# Shaping a minibinder against a WD40 repeat domain

A phenylalanine in a surface loop, with methionines nearby, gives this WD40 repeat domain-containing protein from Cytophagales a distinctive hydrophobic patch. Arginines, serines and tyrosines lie around it. Every structure here, and every gain, loss or tie, was computed rather than measured.

Target sequence: MNVQKLDTFGGHRDGVYALEAGPTADSFFSAGGDGMVVRWQLDRPDLGSLVAQVPASVYALHYEQDRNRLWVGQNYEGLHLIDPANRVEVGSLKLTNAAIFDIKQYADTVFVALSDGVVVVLDAQQLAVRRHLKASDQSARCIAINPVERELAVGYSDHQVRIFDLNTLALKHTLSAHVNSVFTVAYTPDFQTLITGSRDARLKSWDAEQGYALRQEVVAHMFAINHVTFSPDGQLMATASMDKSIKIWDAQTLRLLKVVDRARHAGHGTSVNRLLWSAYQNMLLSASDDRTISVWQVGK

Starting 76-residue minibinder: MKKIKNVKVNEEQAKKIIDLLFDYAEKEGKLDSFVFLDNMVVDAVSGDSDGDVSGLLEKLEKISPELLKEVLKVIE

Co-folded model of the target and the binder:
């Protein structure tokens, strides 16, 4: 397996925390500690475009394709909806005094994970709160949606992953998943397996079809796993870590295939916070506390 | 008080320190302001580093003497 650094996108003035696929395969958005929301083109790496600025850090972005709106989580305040083509705000909602860790959408329902343990359930069309789902006093850190099983997975700082019915929001499963905060949850592209990553540096897989029985567990990194994502074809999985590395795994077996670090690959000099595996030429993107975004070609 | 210099930690101590920093930052709503502290700890035990956390301890003294006390217990 070969990994090659293709480019570095600079311009953020603080750590980069969010990456989100844009309206076209060759575009994406980034945001971070500087409150800047930037649109990028993968075929023009030196051209970033500021599409919004908020007066707090941003941990979460969500691009809503069918309405061409970018949802921006302003920590300690709420949500901004941006038309990125025209660079105008088209809506906002004062929501919370908590940090906003994740934003996910299924149909017209938007889920927002907050640091006070609430997941806010919103109507995307009316931009209105439908419900506050509170299952813990500790942060809701990450959200994944399984449209096949019709389930919502939420990772928490109380070390648990909770699985809710996607429509009724009734609690279906509680996984005592880790021994520290669950920073990332993701379903495999076939939605049969849930992957969890934690501040405890462990990577775990769970059988979503068989009541979330534990399948595999790996000590994956030296420090916290910040994010997990999959290649577009679903055969590879990538992890980003506080230990400054990116690791590439076989998505089915959880076998480690490659370590991407500064010494061997000109990798990031600090924590890697977020990944986006683009369908555009199968490029992997990584965002870091070093204020940069790196672009990688992953090949056999 | 004299500056804290040449304080070294191993990987196990670094993990415990990071846990203390995360827990404090999350409880106090200061996650952003603690990002660089976490990175200092990782730097101290990564690559060619010799485990020196003196810069972290100096910053903690200014931020929270109580948190500094907890971190020093890990180093002992």
């Amino acid at each position: 397996m070969n990994v090659q650094k293709l480019d570095t996108f600079g311009g953020h003035r603080d750590g980069v925390y969010a990456l989100e696929a844009g309206p076209t395969a060759d575009s994406f958005f980034s945001a971070g500690g500087d409150g800047m929301v930037v649109r990028w083109q993968l075929d023009r790496p030196d051209l970033g475009s500021l599409v919004a600025q908020v007066p707090a850090s941003v941990y979460a972005l969500h691009y809503e394709q069918d309405r061409n709106r970018l949802w921006v989580g302003q920590n300690y305040e709420g949500l901004h909806l941006i038309d990125p083509a025209n660079r105008v705000e088209v809506g906002s909602l004062k929501l919370t005094n908590a940090a906003i860790f994740d934003i996910k959408q299924y149909a017209d329902t938007v889920f927002v994970a907050l640091s006070d343990g609430v997941v806010v359930v919103l109507d995307a069309q009316q931009l209105a709160v439908r419900r506050h789902l509170k299952a813990s006093d500790q942060s809701a850190r990450c959200i994944a949606i399984n449209p096949v099983e019709r389930e919502l997975a939420v990772g928490y700082s109380d070390h648990q992953v909770r699985i809710f019915d996607l429509n009724t929001l009734a609690l279906k499963h509680t996984l005592s998943a880790h021994v520290n905060s669950v920073f990332t949850v993701a379903y495999t592209p076939d939605f049969q397996t849930l992957i969890t990553g934690s501040r405890d540096a462990r990577l775990k897989s769970w059988d979503a079809e068989q009541g979330y029985a534990l399948r595999q567990e790996v000590v994956a990194h030296m420090f916290a796993i910040n994010h997990v994502t999959f290649s577009p074809d679903g055969q590879l999985m990538a992890t980003a870590s506080m230990d400054k590395s990116i690791k590439i795994w076989d998505a089915q077996t959880l076998r480690l295939l490659k370590v991407v670090d500064r010494a061997r690959h000109a990798g990031h000099g600090t924590s890697v916070n977020r990944l986006l595996w683009s369908a555009y030429q199968n490029m992997l993107l990584s965002a870091s506390d070093d204020r940069t975004i790196s672009v990688w070609q992953v090949g056999k | 008080m004299k500056k804290i210099k040449n304080v070294k930690v191993n990987e196990e101590q670094a993990k415990k320190i990071i846990d203390l920093l995360f827990d404090y930052a999350e409880k106090e709503g200061k996650l952003d302001s603690f990002v660089f502290l976490d990175n200092m700890v990782v730097d101290a035990v990564s690559g060619d580093s010799d485990g020196d956390v003196s810069g972290l301890l100096e910053k903690l003294e200014k931020i929270s003497p109580e948190l500094l006390k907890e971190v020093l217990k890990v180093i002992e």

Changes always refer to the binder, and each mutant was compared with the running best, initially the starting design.

## Two helices and their connecting loop

The first mutant was F22N+E26Y+L31T+N39L. In helix 1, F22 had packed against target F183, R199 and M242, and E26 had hydrogen-bonded to target S139 and S157. Loop residue L31 had touched target F101, while N39 in helix 2 had hydrogen-bonded to target D289. The mutant scored far below the start and had no reliable pose, perhaps because packing and hydrogen bonds were sacrificed together.

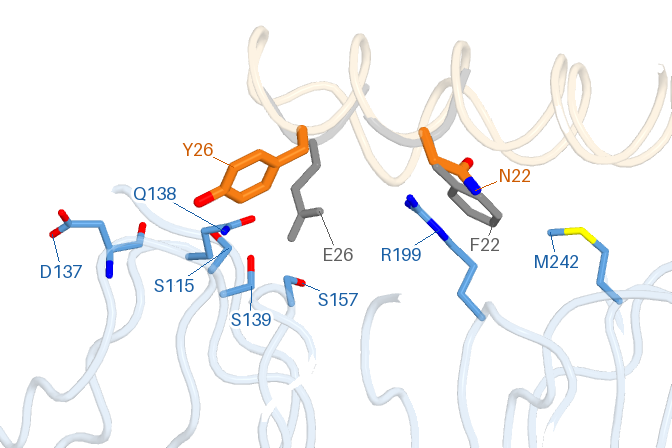
E26Y and F22N near target S139, S157, R199 and M242, with old side chains gray, new ones orange and target residues blue. These views use one predicted model apiece and draw its polar contacts as dashes; the description keeps to bonds found in a majority of the models.

K15I+K16E+N39D+V42D altered both helices. K15 had rested on target F223, V42 on F223 and M242, and N39 had bonded to D289; K16 had no steady partner. Predicted affinity decreased sharply, and the binder's position became uncertain. A charge at 42 probably suited the hydrophobic patch poorly.

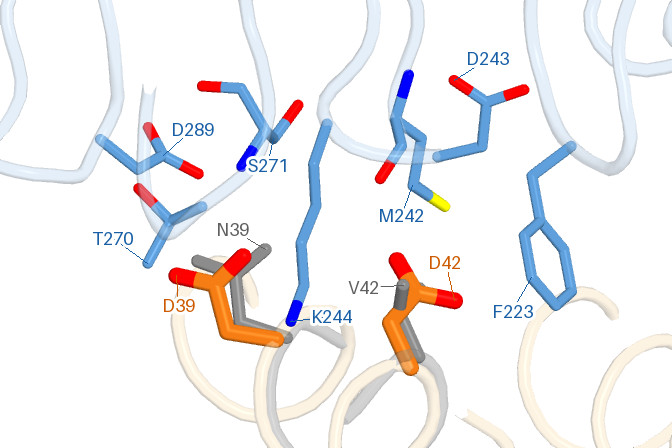
V42D and N39D near target F223, M242 and D289.

K15L+E26S+L31I replaced the residues touching target F223, the two serines and F101, respectively. It was predicted to bind far more weakly. No dependable pose emerged, though serine would plausibly lack glutamate's reach.

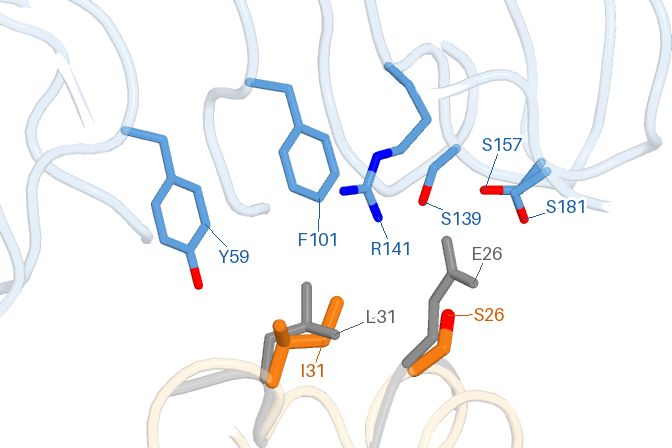
L31I and E26S near target F101, S139 and S157.

F22K+E26D+D32N changed the packing phenylalanine, the serine-binding glutamate and loop residue D32, which had hydrogen-bonded to target S57 and Y59. It scored below the start, without a clear placement. Lysine at 22 may have been unwelcome beside target R199.

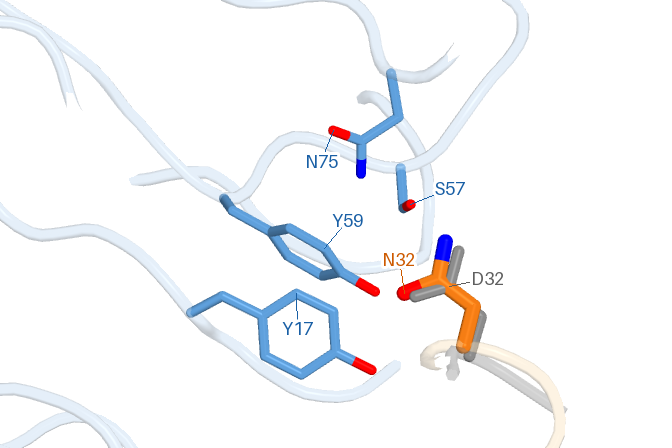
D32N near target S57 and Y59.

In D19Q+F22W+N39Y, the contacts of F22 and N39 were at stake, along with D19's hydrogen bond to target N180 and salt bridge to R199. The combination was predicted to destabilize the complex greatly. Its pose was unresolved, leaving lost charge and added bulk as possible causes.

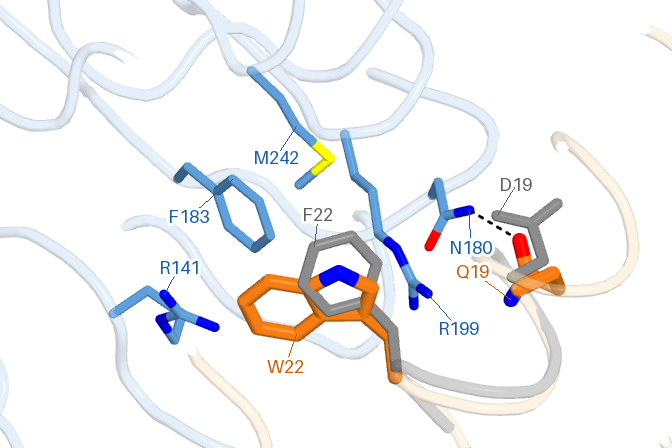
F22W and D19Q near target N180, F183 and R199.

I18T+D32L+V42F altered both I18 and V42, which had shared target F223 and M242, and D32, the partner of S57 and Y59. Predicted affinity decreased, with no trustworthy pose. A smaller polar residue and a bulky ring may have fitted the patch badly.

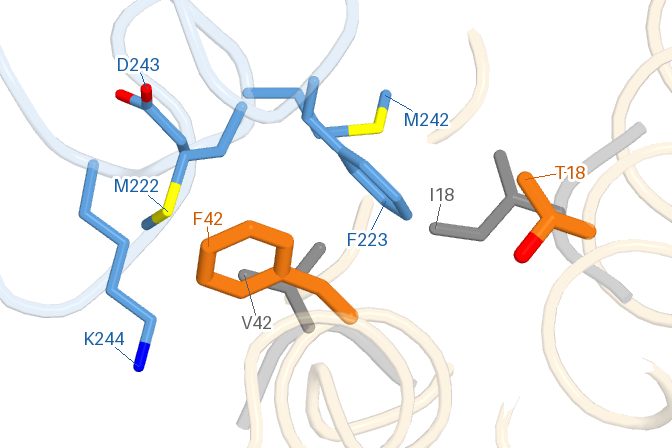
V42F and I18T near target F223 and M242.

D23E+E26D+L31A+V45A lengthened D23, salt-bridged to target R199, and shortened the residues touching the serines, F101 and F223. This mutant scored far below the start and could not be placed reliably. Modest changes in reach may have added up.

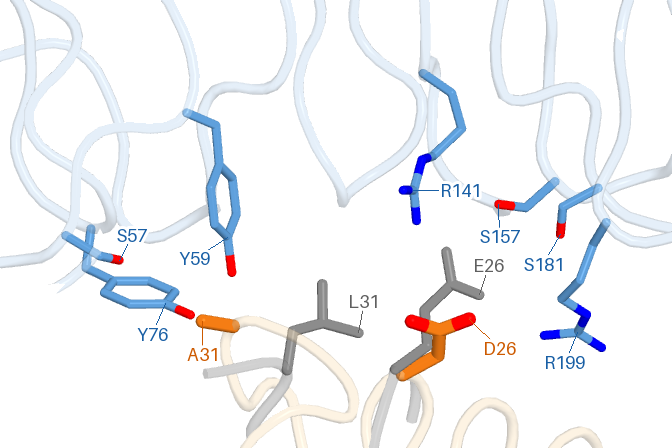
L31A and E26D near target Y59, R141 and S157.

## The helices around target M242 and F223

D38F replaced a helix 2 aspartate that had lain against target M242. It was predicted to bind far more tightly and became the running best. F38 made no steady target contact, so new packing did not explain the gain. Removing a charge from a hydrophobic neighborhood may have helped.

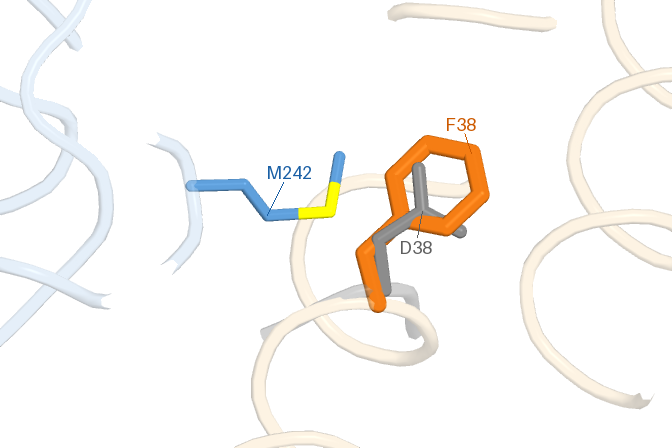
D38F beside target M242.

K16E reversed the charge of a helix 1 residue with no lasting target contact. Predicted affinity was essentially unchanged, and the change was not kept. E16 also found no partner, consistent with a position outside the interface.

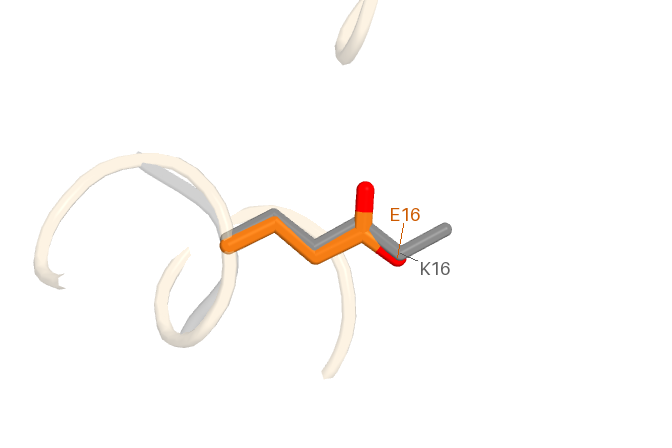
K16E, with no target residue close enough to draw.

A14Q+K15Y+E26K+L31A changed two residues on target F223, the leucine on F101, and E26, which now also formed a salt bridge with target R141. It scored far below the running best. The pose was uncertain, but lysine at 26 could have repelled R141.

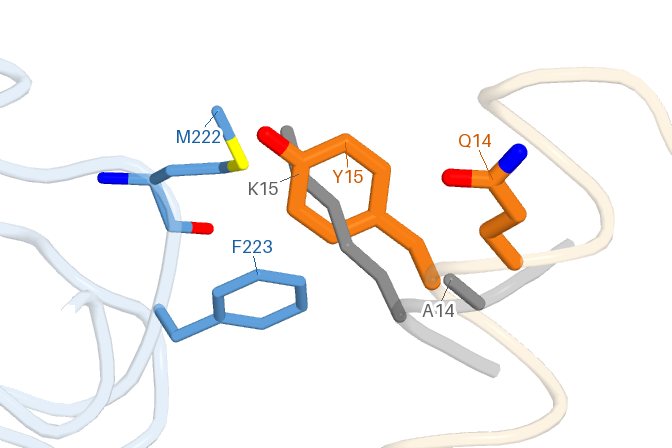
K15Y and A14Q near target M222 and F223.

K15R+I18D+D19L+E26D altered helix 1 contacts with target F223, M242, N180, R199, R141 and the serines. The mutant was predicted to bind more weakly. R15 and D18 still touched F223, and D18 paired with R199, but L19 merely packed against N180 and R199, and binder D23 lost its salt bridge. D26 only grazed target Q138, S139 and S157, suggesting that aspartate was too short.

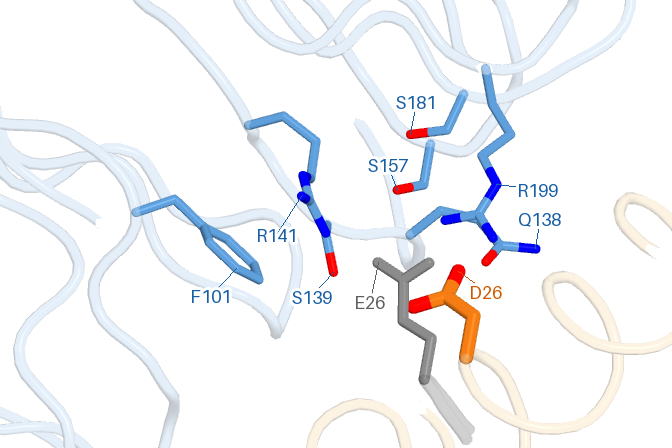
E26D near target S139, R141 and S157.

## The loop and its flanking contacts

I18L+D32H+F34D+N39D came next. I18 had touched target F223 and M242, D32 had bonded to S57 and Y59, and N39 now rested on T270; loop residue F34 had no steady contact. The mutant was predicted to stabilize the complex and became the running best.

The pose shifted. D34 took over the hydrogen bonds to target S57 and Y59 and added Y17, while H32 packed against target F183 and M242 and hydrogen-bonded to N226. L18 kept F223, and D39 kept T270. Binder G29 gained a backbone bond to target Y76, while binder E11, A14 and K15 lost their contacts. The loop's richer polar network probably outweighed those losses, although no single change could be credited.

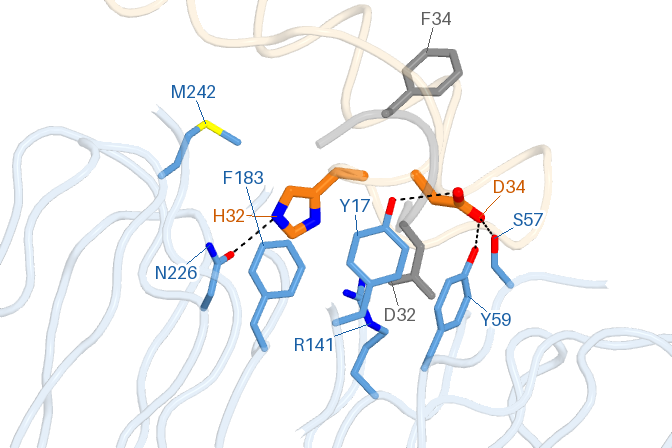
D32H and F34D near target Y17, S57, Y59, F183 and N226.

V42I+A44V+V45I enlarged three helix 2 residues. V42 had touched target F223 and M242, V45 had touched F223, and A44 had no steady partner. Predicted affinity increased, and all three were carried forward. The isoleucines kept the same partners, perhaps filling the space better, while V44 remained without one. Binder E26 also regained its salt bridge to target R141, absent after the shift.

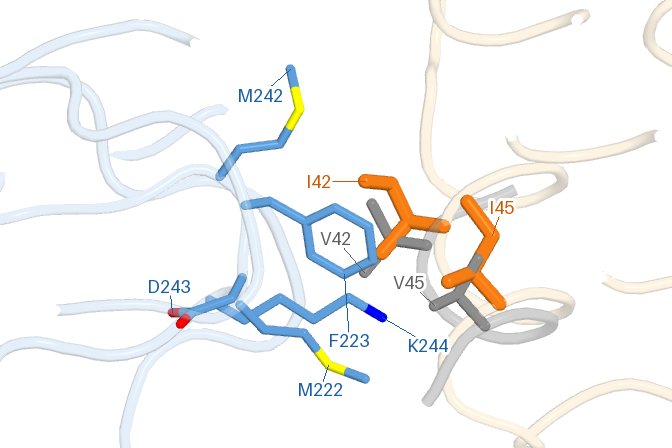
V42I and V45I near target F223 and M242.

F22M+E26L+D39S replaced the ring on target F183, R199 and M242, the carboxylate holding S139, S157 and R141, and the aspartate on T270. It scored far below the running best, with no credible pose. Leucine could not have maintained glutamate's polar bonds, a likely contributor.

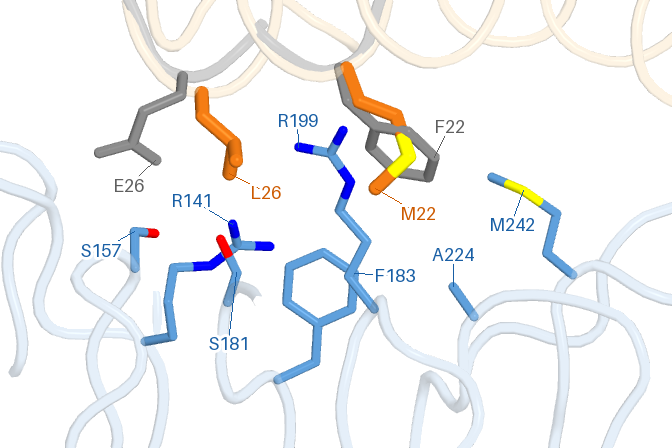
F22M and E26L near target R141, S157, F183 and R199.

F22Y+H32F+S33A+F38V changed the same ring, the histidine bonded to target N226, a serine bonded to target Y17, N273 and D289, and F38, by now touching M242. Predicted affinity decreased. Y22 and V38 kept their partners, but F32 packed without a hydrogen bond and A33 lost steady contact. Binder E26 traded target S139 for S181 and R199. Losing the loop's polar bonds probably outweighed the ring's extra packing.

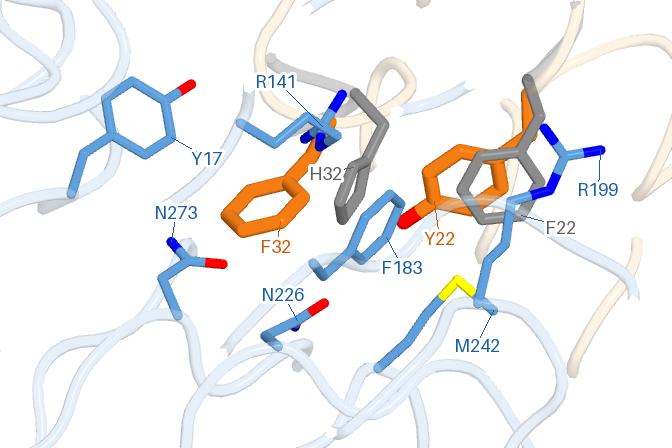
H32F and F22Y near target Y17, F183, R199 and N226.

## The assembled interface

The best design combined D38F, I18L+D32H+F34D+N39D and V42I+A44V+V45I. It scored far above the start, with a confidently predicted interface.

Final sequence: MKKIKNVKVNEEQAKKILDLLFDYAEKEGKLHSDVFLFDMVIDVISGDSDGDVSGLLEKLEKISPELLKEVLKVIE

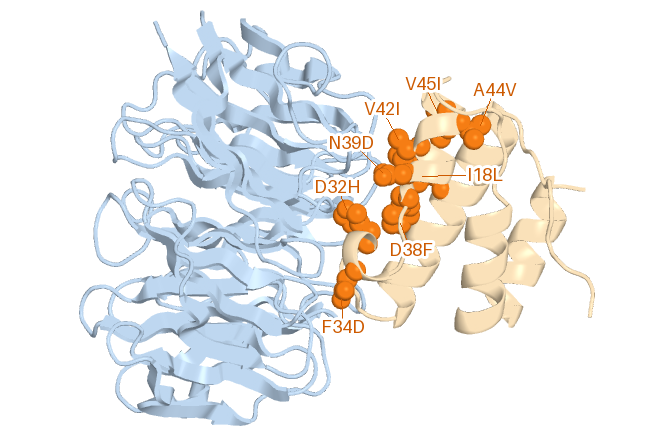
The final complex, with the target pale blue, the binder pale orange and side chains differing from the start as orange spheres.

The predictions favored aliphatic side chains at binder positions 18, 42 and 45 around target F223, phenylalanine at 22 against F183, R199 and M242, and a hydrophobic residue instead of aspartate at 38. They favored acids at 19 and 23 for target R199 and at 43 for K244, with glutamate at 26 reaching S139, S157 and R141. In the loop, they favored leucine at 31 against the target's aromatic rings, followed by hydrogen-bonding histidine, serine and aspartate at 32 to 34.

Most of these preferences rested on combined changes or modelled contacts. With that caution, the predictions argued against placing charges on the hydrophobic patch, shortening or neutralizing E26, and stripping the loop of its polar groups.